# Fitting a helical minibinder to an acidic ABM domain surface

A surface rich in aspartate poses a chemical problem. Its carboxylates are costly to pull out of water, so a binder must cover the nonpolar patches among them while leaving the charges solvated or paired. Here that surface belongs to an ABM domain-containing protein from an unclassified Actinomycetospora, and its partner is a 92-residue minibinder. All structures and binding outcomes below are a model's predictions, not measurements.

Target sequence: MAIAFQFDTDSLAASDYDDLMAAMGLADLDSDYPDGLLAHLAGARPGGGWRVIDVWESESLADAFYRSEQFSPVRDASGDAGITTTPWPLHRLQTRGVAASRV

Starting binder: MEEELEELIPIAQAIIAELSRKIRGLIAQVARVKRAIRRARRRGESRRRIRRLEREKARLRRKLKNVLVAKFYFRRILRDAQQALRRIQRNQ

Predicted complex (target, then binder):
Amino acid sequence: MAIAFQFDTDSLAASDYDDLMAAMGLADLDSDYPDGLLAHLAGARPGGGWRVIDVWESESLADAFYRSEQFSPVRDASGDAGITTTPWPLHRLQTRGVAASRV
Amino acid sequence: MEEELEELIPIAQAIIAELSRKIRGLIAQVARVKRAIRRARRRGESRRRIRRLEREKARLRRKLKNVLVAKFYFRRILRDAQQALRRIQRNQ
Repeated sequence: MAIAFQFDTDSLAASDYDDLMAAMGLADLDSDYPDGLLAHLAGARPGGGWRVIDVWESESLADAFYRSEQFSPVRDASGDAGITTTPWPLHRLQTRGVAASRV
Repeated sequence: MEEELEELIPIAQAIIAELSRKIRGLIAQVARVKRAIRRARRRGESRRRIRRLEREKARLRRKLKNVLVAKFYFRRILRDAQQALRRIQRNQ
């Protein structure tokens, strides 16, 4: 069952996000990309702060990644960075097979 | 109290700037090691050499994580100090 996780923070900028992605080895699509991650969306929130949405093919694969050492930069920074996480079970996931954007 | 906050803010700002420079350097070092791994694999270099490069990548990423965590700590300290100072100045 596909699931999304939404991460929100009032206090990070794009450069903070880029640095966290680099620390996790997720700045590009290579052998460090986690199994089961179908989509990764990130951007500035209206009104300030940052938002990330991860879409996973299963909750078990998402849980494995979020417990991993690979995710530790976000996990260890989340209190001071004010990151909150909201699970979002998906009723429907549809895409047109667009390849992930690399910026 | 106001004077202590006014002294703390530029100190925290300087620490954050130094940590930011270190982060940029570590990101560049990680990128160089990643390129070295790709080259070593293309060339068919020994598994021992590739494992050594992978360990160096992991070491640099852990160092990068530690510096990021410290930066976010000092950003919180700075944010709290700025808010406290604004409250004092509003009440004057």

The binder meets the target mainly through its second helix, where the substituted residues lie unless noted otherwise. Each round alters the running best, initially the starting binder.

## Round 1

The substitutions are Arg61 to Ile, Phe72 to His and Tyr73 to Met. Arg61 forms a salt bridge with target Asp32; Phe72 nestles among target Leu12, Asp16, Leu20, Ala77 and Ala81; and Tyr73 rests on target Asp80.

The prediction classes this mutant as strongly affinity-reducing, and it is dropped. No reliable bound arrangement emerges. Losing a charge pair and nonpolar contact could both matter, but their effects cannot be separated.

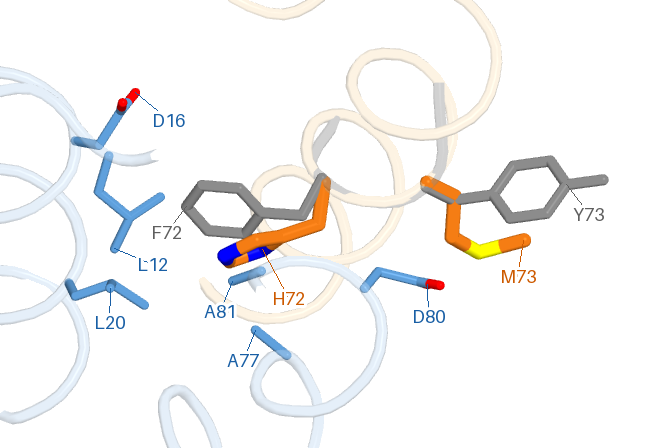
Phe72 to His and Tyr73 to Met, overlaid on the earlier pose, with old side chains gray, new ones orange, and target Leu12, Leu20, Ala77, Asp80 and neighbors blue. In every panel, a dashed line is a polar contact in that particular model; a bond that most other predictions lack is treated as absent in the text.

## Round 2

Leu64 to Ala shortens a side chain lying against target Ala22 and Ala23.

This substitution leaves predicted binding about as it is, so leucine stays. Ala64 only grazes target Ala23, while binder Lys71 gains a salt bridge to target Asp19. Either the leucine contributes little or the new pairing offsets its loss.

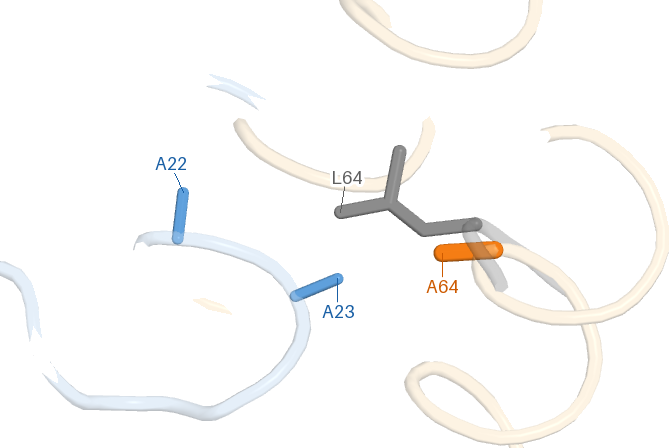
Leu64 to Ala beside target Ala22 and Ala23.

## Round 3

Leu68 to Phe, Phe72 to Leu and Arg75 to Gly come together. Leu68 sits against target Asp19 and Leu20, Phe72 covers the patch around target Leu12, and Arg75 pairs with target Asp16.

Predicted binding by this variant trails that of the running best, which stands. Phe68 adds contact with target Asp16, Leu72 reaches only target Leu12 and Ala77, and Gly75 has no lasting partner. Thinner coverage at position 72 may contribute.

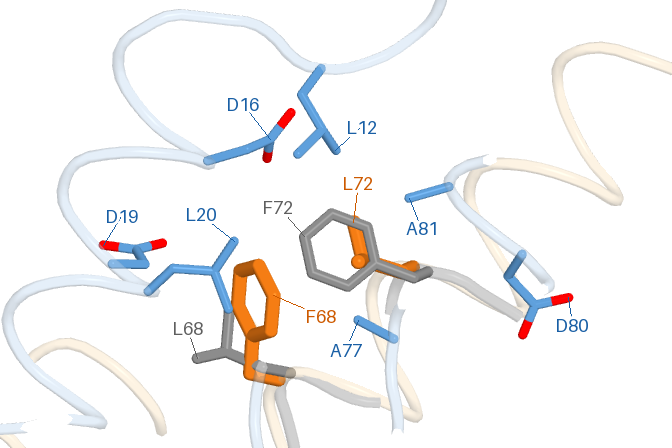
Phe72 to Leu and Leu68 to Phe among target Leu12, Asp16, Asp19, Leu20 and Ala77.

## Round 4

Leu68 to Phe now comes alone, replacing the leucine that touches target Asp19 and Leu20.

The binder bearing it is predicted to underperform the running best by a wide margin and is discarded. Phe68 keeps those partners, but binder Val69 loses target Ala77, so the ring may fit the space poorly. The contacts do not explain why round 3, which includes this substitution, suffers less.

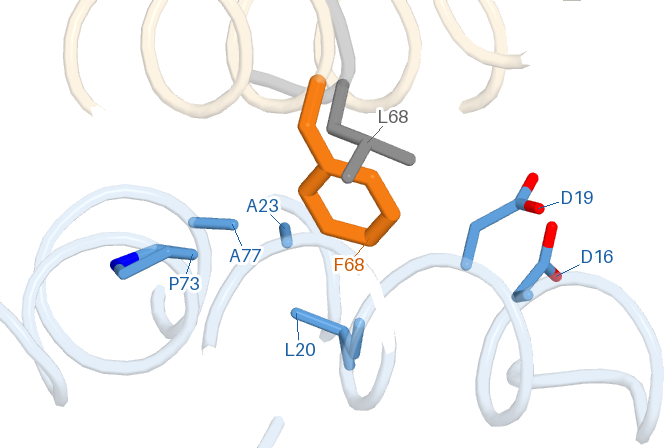
Leu68 to Phe near target Asp19, Leu20 and Ala77.

## Round 5

The substitutions are Leu68 to Asp, Tyr73 to Asp and Arg76 to Asn. Leu68 contacts target Asp19 and Leu20; Tyr73 and Arg76 lie against target Asp80, the arginine forming a salt bridge.

Our model suggests that this set severely hinders recognition of the target, and it is not kept. The binder cannot be placed reliably, plausibly because the added carboxylates repel the target's own.

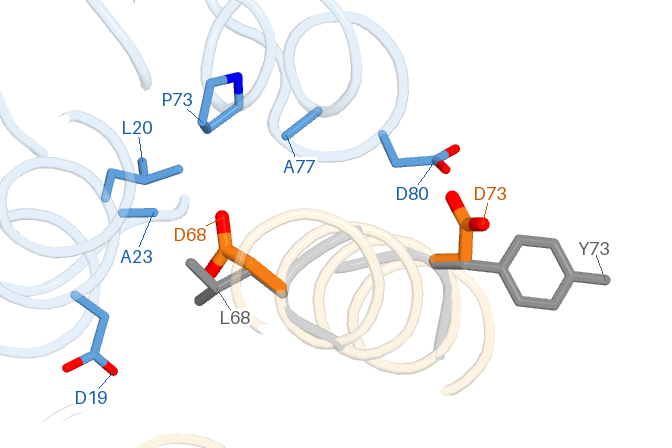
Leu68 to Asp and Tyr73 to Asp, overlaid on the earlier pose near target Asp19, Leu20 and Asp80.

## Round 6

Arg62 to Tyr alters a residue that just brushes target Glu69.

Carrying it, the binder is essentially unchanged in predicted binding, and the running best stands. Tyr62 makes the same marginal contact, suggesting a peripheral position.

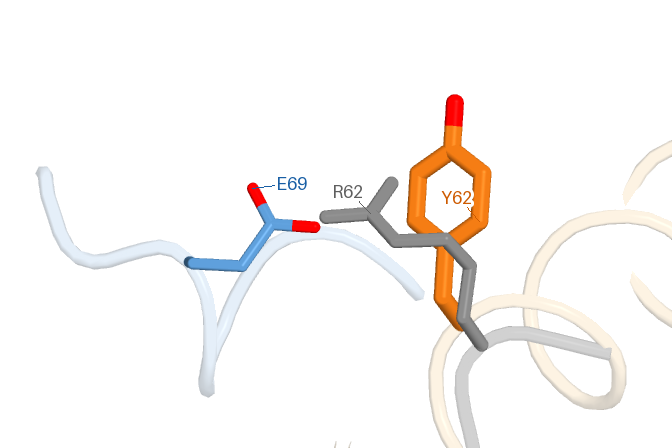
Arg62 to Tyr near target Glu69.

## Round 7

Lys65 to Tyr replaces a residue that leans on target Pro73 and forms a salt bridge with target Asp76.

The mutant's computed classification is strongly affinity-reducing, so lysine stays. Tyr65 touches target Ser72, Pro73 and Asp76, hydrogen-bonding to the last. Meanwhile, binder Val69 loses target Asp76 and binder Tyr73 loses target Asp80. A neutral hydrogen bond probably cannot repay the lost charge pair and disturbed packing.

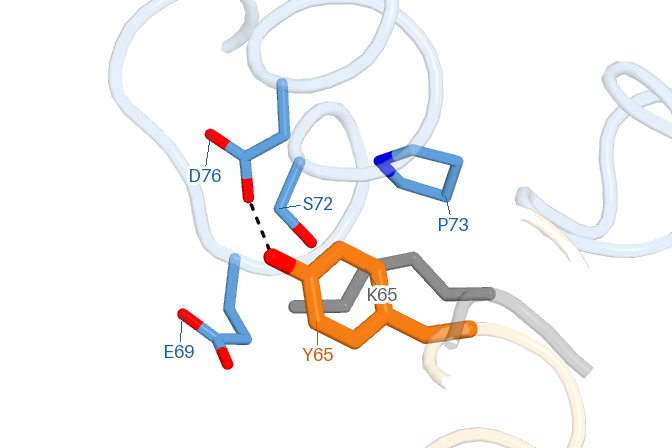
Lys65 to Tyr beside target Ser72, Pro73 and Asp76.

## Round 8

Arg62 to Lys retains the positive charge on a residue that skims target Glu69.

The substitution is predicted to leave binding much as it is and is not adopted. Lys62 makes no persistent contact, again suggesting that this position contributes little.

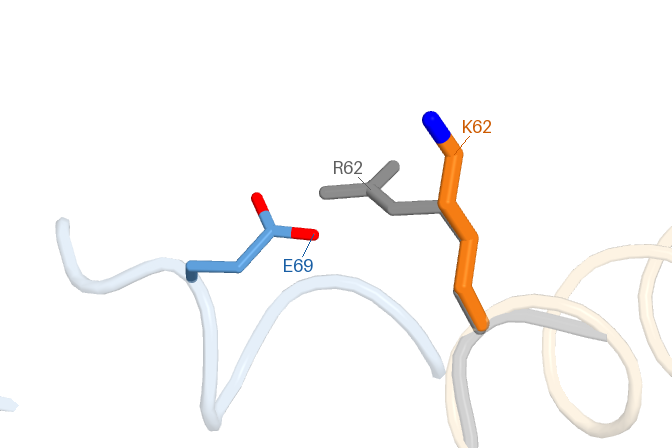
Arg62 to Lys near target Glu69.

## Round 9

Ile23 to His, in the first helix, joins Phe72 to Lys and Arg76 to Ala. Ile23 touches target Asp19, Phe72 covers the patch around target Leu12 and Leu20, and Arg76 pairs with target Asp80.

Modelled binding by this variant falls far behind that of the running best, and it is dropped. No dependable complex emerges. Lysine may be ill suited to a nonpolar patch even on an acidic target, though the other substitutions could share the blame.

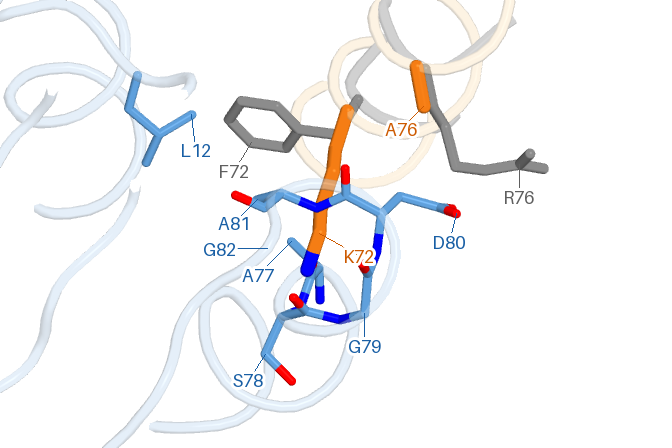
Phe72 to Lys and Arg76 to Ala, overlaid on the earlier pose near target Leu12, Ala77, Asp80 and Ala81.

## Round 10

This round combines Leu64 to Ala, Tyr73 to Leu and Arg76 to Tyr. Leu64 meets target Ala22 and Ala23, while Tyr73 and Arg76 engage target Asp80.

The binder bearing these is predicted to greatly underperform the running best and is set aside. Ala64 loses steady contact, and Leu73 and Tyr76 only graze target Asp80. Since Leu64 to Ala alone is roughly neutral, the loosened hold on that aspartate is the likelier cause.

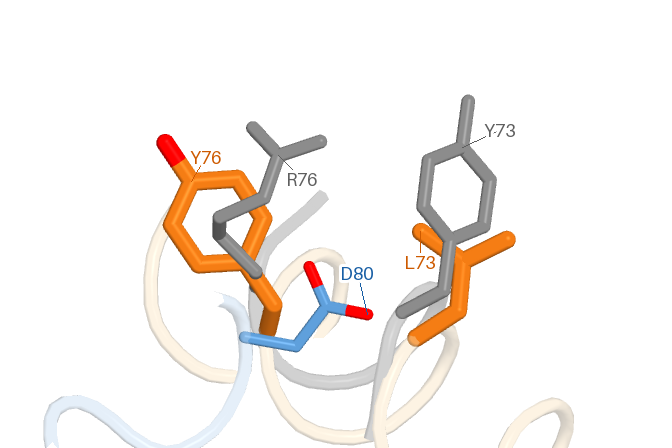
Arg76 to Tyr and Tyr73 to Leu beside target Asp80.

## Round 11

Phe72 to Glu replaces the ring lying among target Leu12, Asp16, Leu20, Ala77 and Ala81.

Our model suggests that this sharply hinders recognition, so phenylalanine stays. The variant has no trustworthy placement. A carboxylate here would probably shed water against nonpolar groups while being repelled by target Asp16.

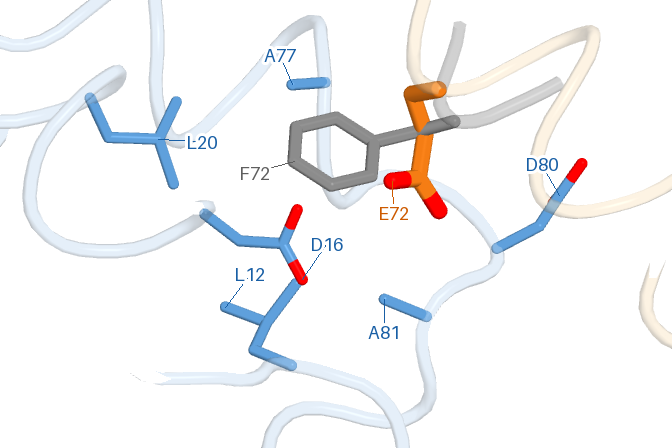
Phe72 to Glu among target Leu12, Asp16, Leu20, Ala77 and Ala81.

## Round 12

The substitutions are Tyr73 to Ile, Arg75 to His and Arg76 to Trp. Tyr73 touches target Asp80, while Arg75 and Arg76 form salt bridges with target Asp16 and Asp80, respectively.

Carrying these, the binder is heavily impaired in predicted binding, and the running best stands. Its bound position is uncertain. As in round 10, changing positions 73 and 76 together may cost the hold on target Asp80.

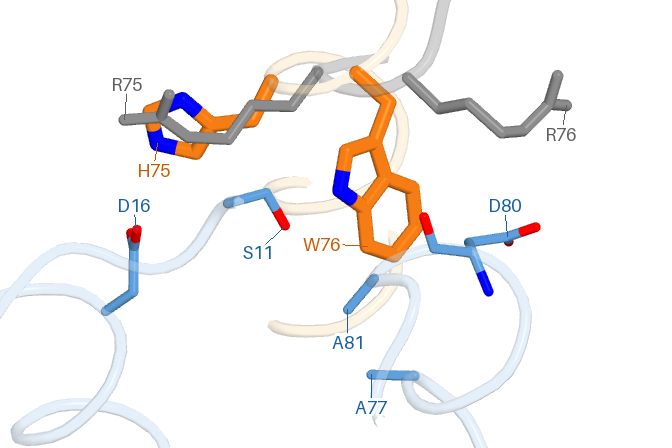
Arg75 to His and Arg76 to Trp near target Ser11, Asp16 and Asp80.

## Round 13

Ala70 to Lys changes a residue with no sustained target contact.

The prediction classes this mutant as affinity-enhancing, and it becomes the running best. Lys70 has no steady partner either, so direct contacts do not explain the gain. Longer-range attraction to the acidic target is one possibility.

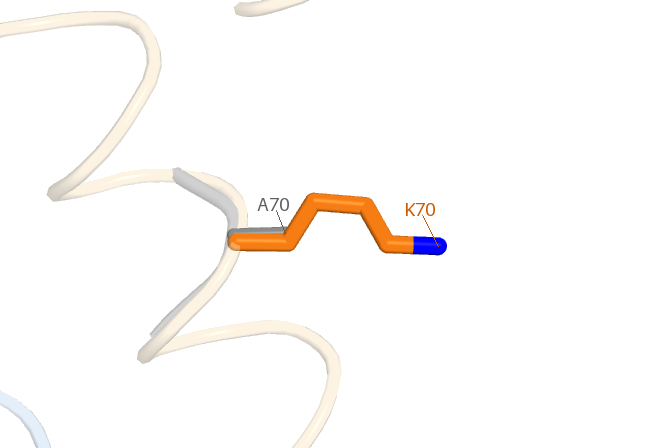
Ala70 to Lys, with no target residue close enough to draw.

## Round 14

Leu64 to Phe, Leu68 to Phe and Arg79 to Lys are made on the Lys70 design. There, Leu64 contacts target Ala23, Leu68 meets target Asp19 and Leu20, and Arg79 brushes target Ser11 and Asp80.

These substitutions greatly weaken predicted binding and are dropped. Phe64 adds target Leu20, Phe68 adds target Asp16 and Ala77, and Lys79 grazes target Asp10. The binder shifts, however: its Lys57 pairs with target Glu69, while its Lys34 and Arg61 lose salt bridges to target Asp28 and Asp32. The bulkier rings may gain local contact at the expense of overall fit.

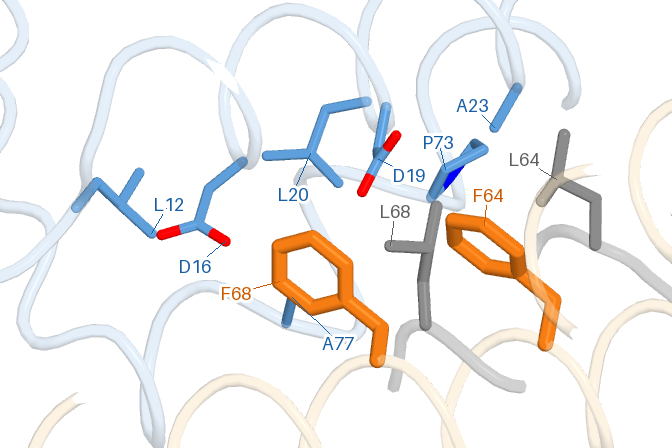
Leu68 to Phe and Leu64 to Phe near target Asp16, Asp19, Leu20, Ala23 and Ala77.

## Round 15

Lys34 to Gln, in the first helix, accompanies Ala58 to Gln and Arg75 to Met. Lys34 pairs with target Asp28, and Ala58 has no steady partner. Arg75 pairs with target Asp16 and hydrogen-bonds to the backbone of target Ser11.

Predicted binding by this variant surpasses that of the running best, and all three substitutions carry forward. Gln34 rests on target Asp30, Gln58 remains unengaged, and Met75 only skims target Asp16. Binder Arg79 settles against target Ser11, while binder Phe72 loses target Ala81. The surrendered salt bridges appear dispensable, but the contacts neither explain the gain nor single out a substitution.

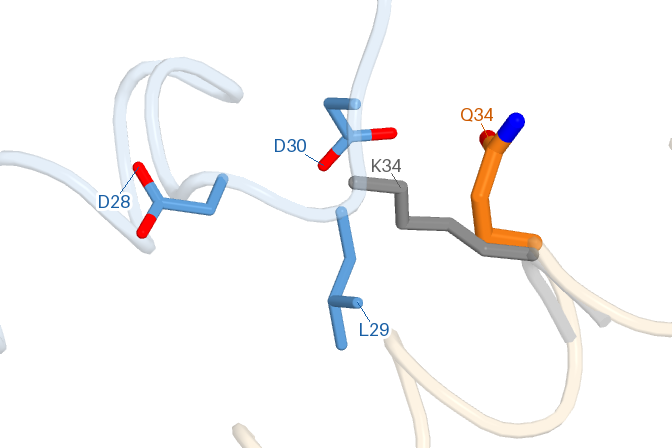
Lys34 to Gln beside target Asp28, Leu29 and Asp30.

## Round 16

Leu68 to Arg, made on the updated design, replaces the leucine against target Asp19 and Leu20.

The binder bearing it is expected to underperform the running best severely, so leucine stays. No credible bound arrangement is found. Despite the nearby aspartate, a long, charged side chain probably fits badly over target Leu20.

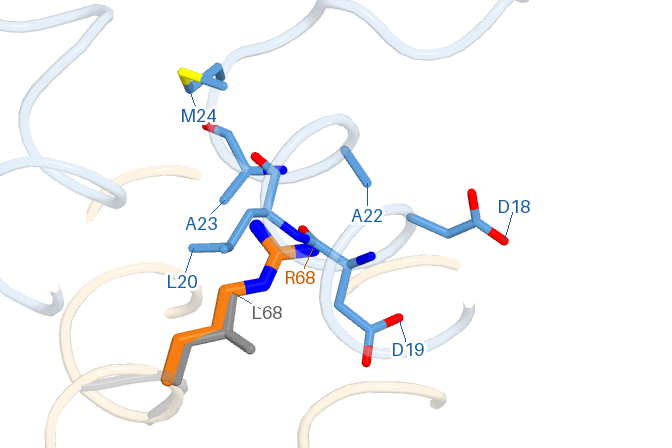
Leu68 to Arg near target Asp19, Leu20 and Ala23.

## Round 17

The substitutions are Lys65 to Leu, Phe72 to Arg and Tyr73 to Phe. Lys65 lies along target Ser72 and Pro73 and pairs with target Asp76; Phe72 covers target Leu12, Asp16, Leu20 and Ala77; and Tyr73 meets target Asp80.

Our model suggests that the combination greatly hinders recognition, and it is discarded. The binder's placement is unresolved. Losing the salt bridge and putting charge at position 72 are both plausible causes, echoing rounds 7 and 11.

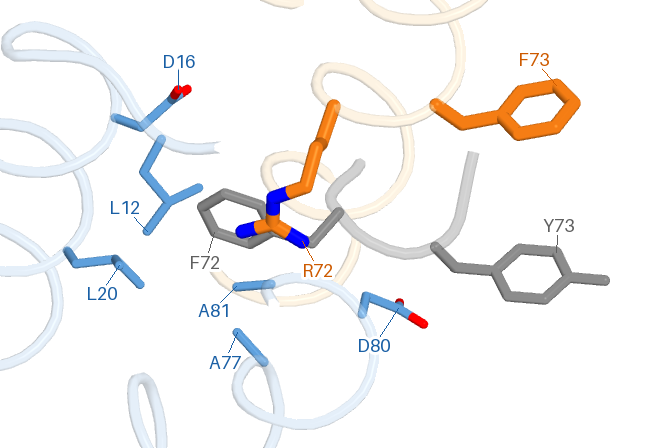
Phe72 to Arg and Tyr73 to Phe near target Leu12, Leu20, Ala77 and Asp80.

## What this target wants from a binder

The best design overall carries Lys34 to Gln, Ala58 to Gln, Ala70 to Lys and Arg75 to Met. Its interface is confidently modelled, and it is predicted to bind better than the start.

Final binder: MEEELEELIPIAQAIIAELSRKIRGLIAQVARVQRAIRRARRRGESRRRIRRLEREKQRLRRKLKNVLVKKFYFMRILRDAQQALRRIQRNQ

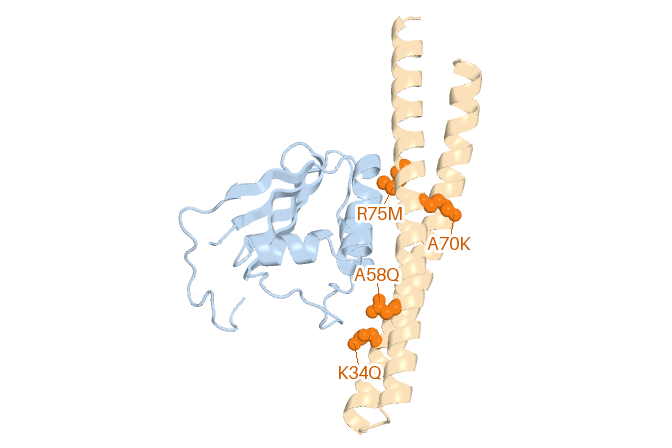
The final complex, with the target pale blue, the binder pale orange and side chains that differ from the start as orange spheres.

The predictions favor a closely fitted nonpolar center: binder Leu68 against target Asp19 and Leu20, and binder Phe72 over target Leu12, Leu20 and Ala77. Every variant altering either fares worse, although only Phe and Arg at 68 and Glu at 72 are tested alone.

Around that center, they favor binder Lys65 paired with target Asp76 and, on evidence from combined substitutions only, binder Tyr73 and Arg76 against target Asp80. Binder Lys57 and Arg61 retain salt bridges to target Asp32, though their individual worth is untested. Position 62 tolerates Tyr or Lys, and 64 tolerates Ala. Lysine at 70 improves predicted binding without steady contact, while the salt bridges from 34 and 75 can be given up in at least one combination.

The predictions argue against charge in the nonpolar center, extra bulk at 68 and new carboxylates facing the target. They also caution against judging a substitution by its own added contacts, since a larger side chain can touch more of the target while the interface as a whole fares worse.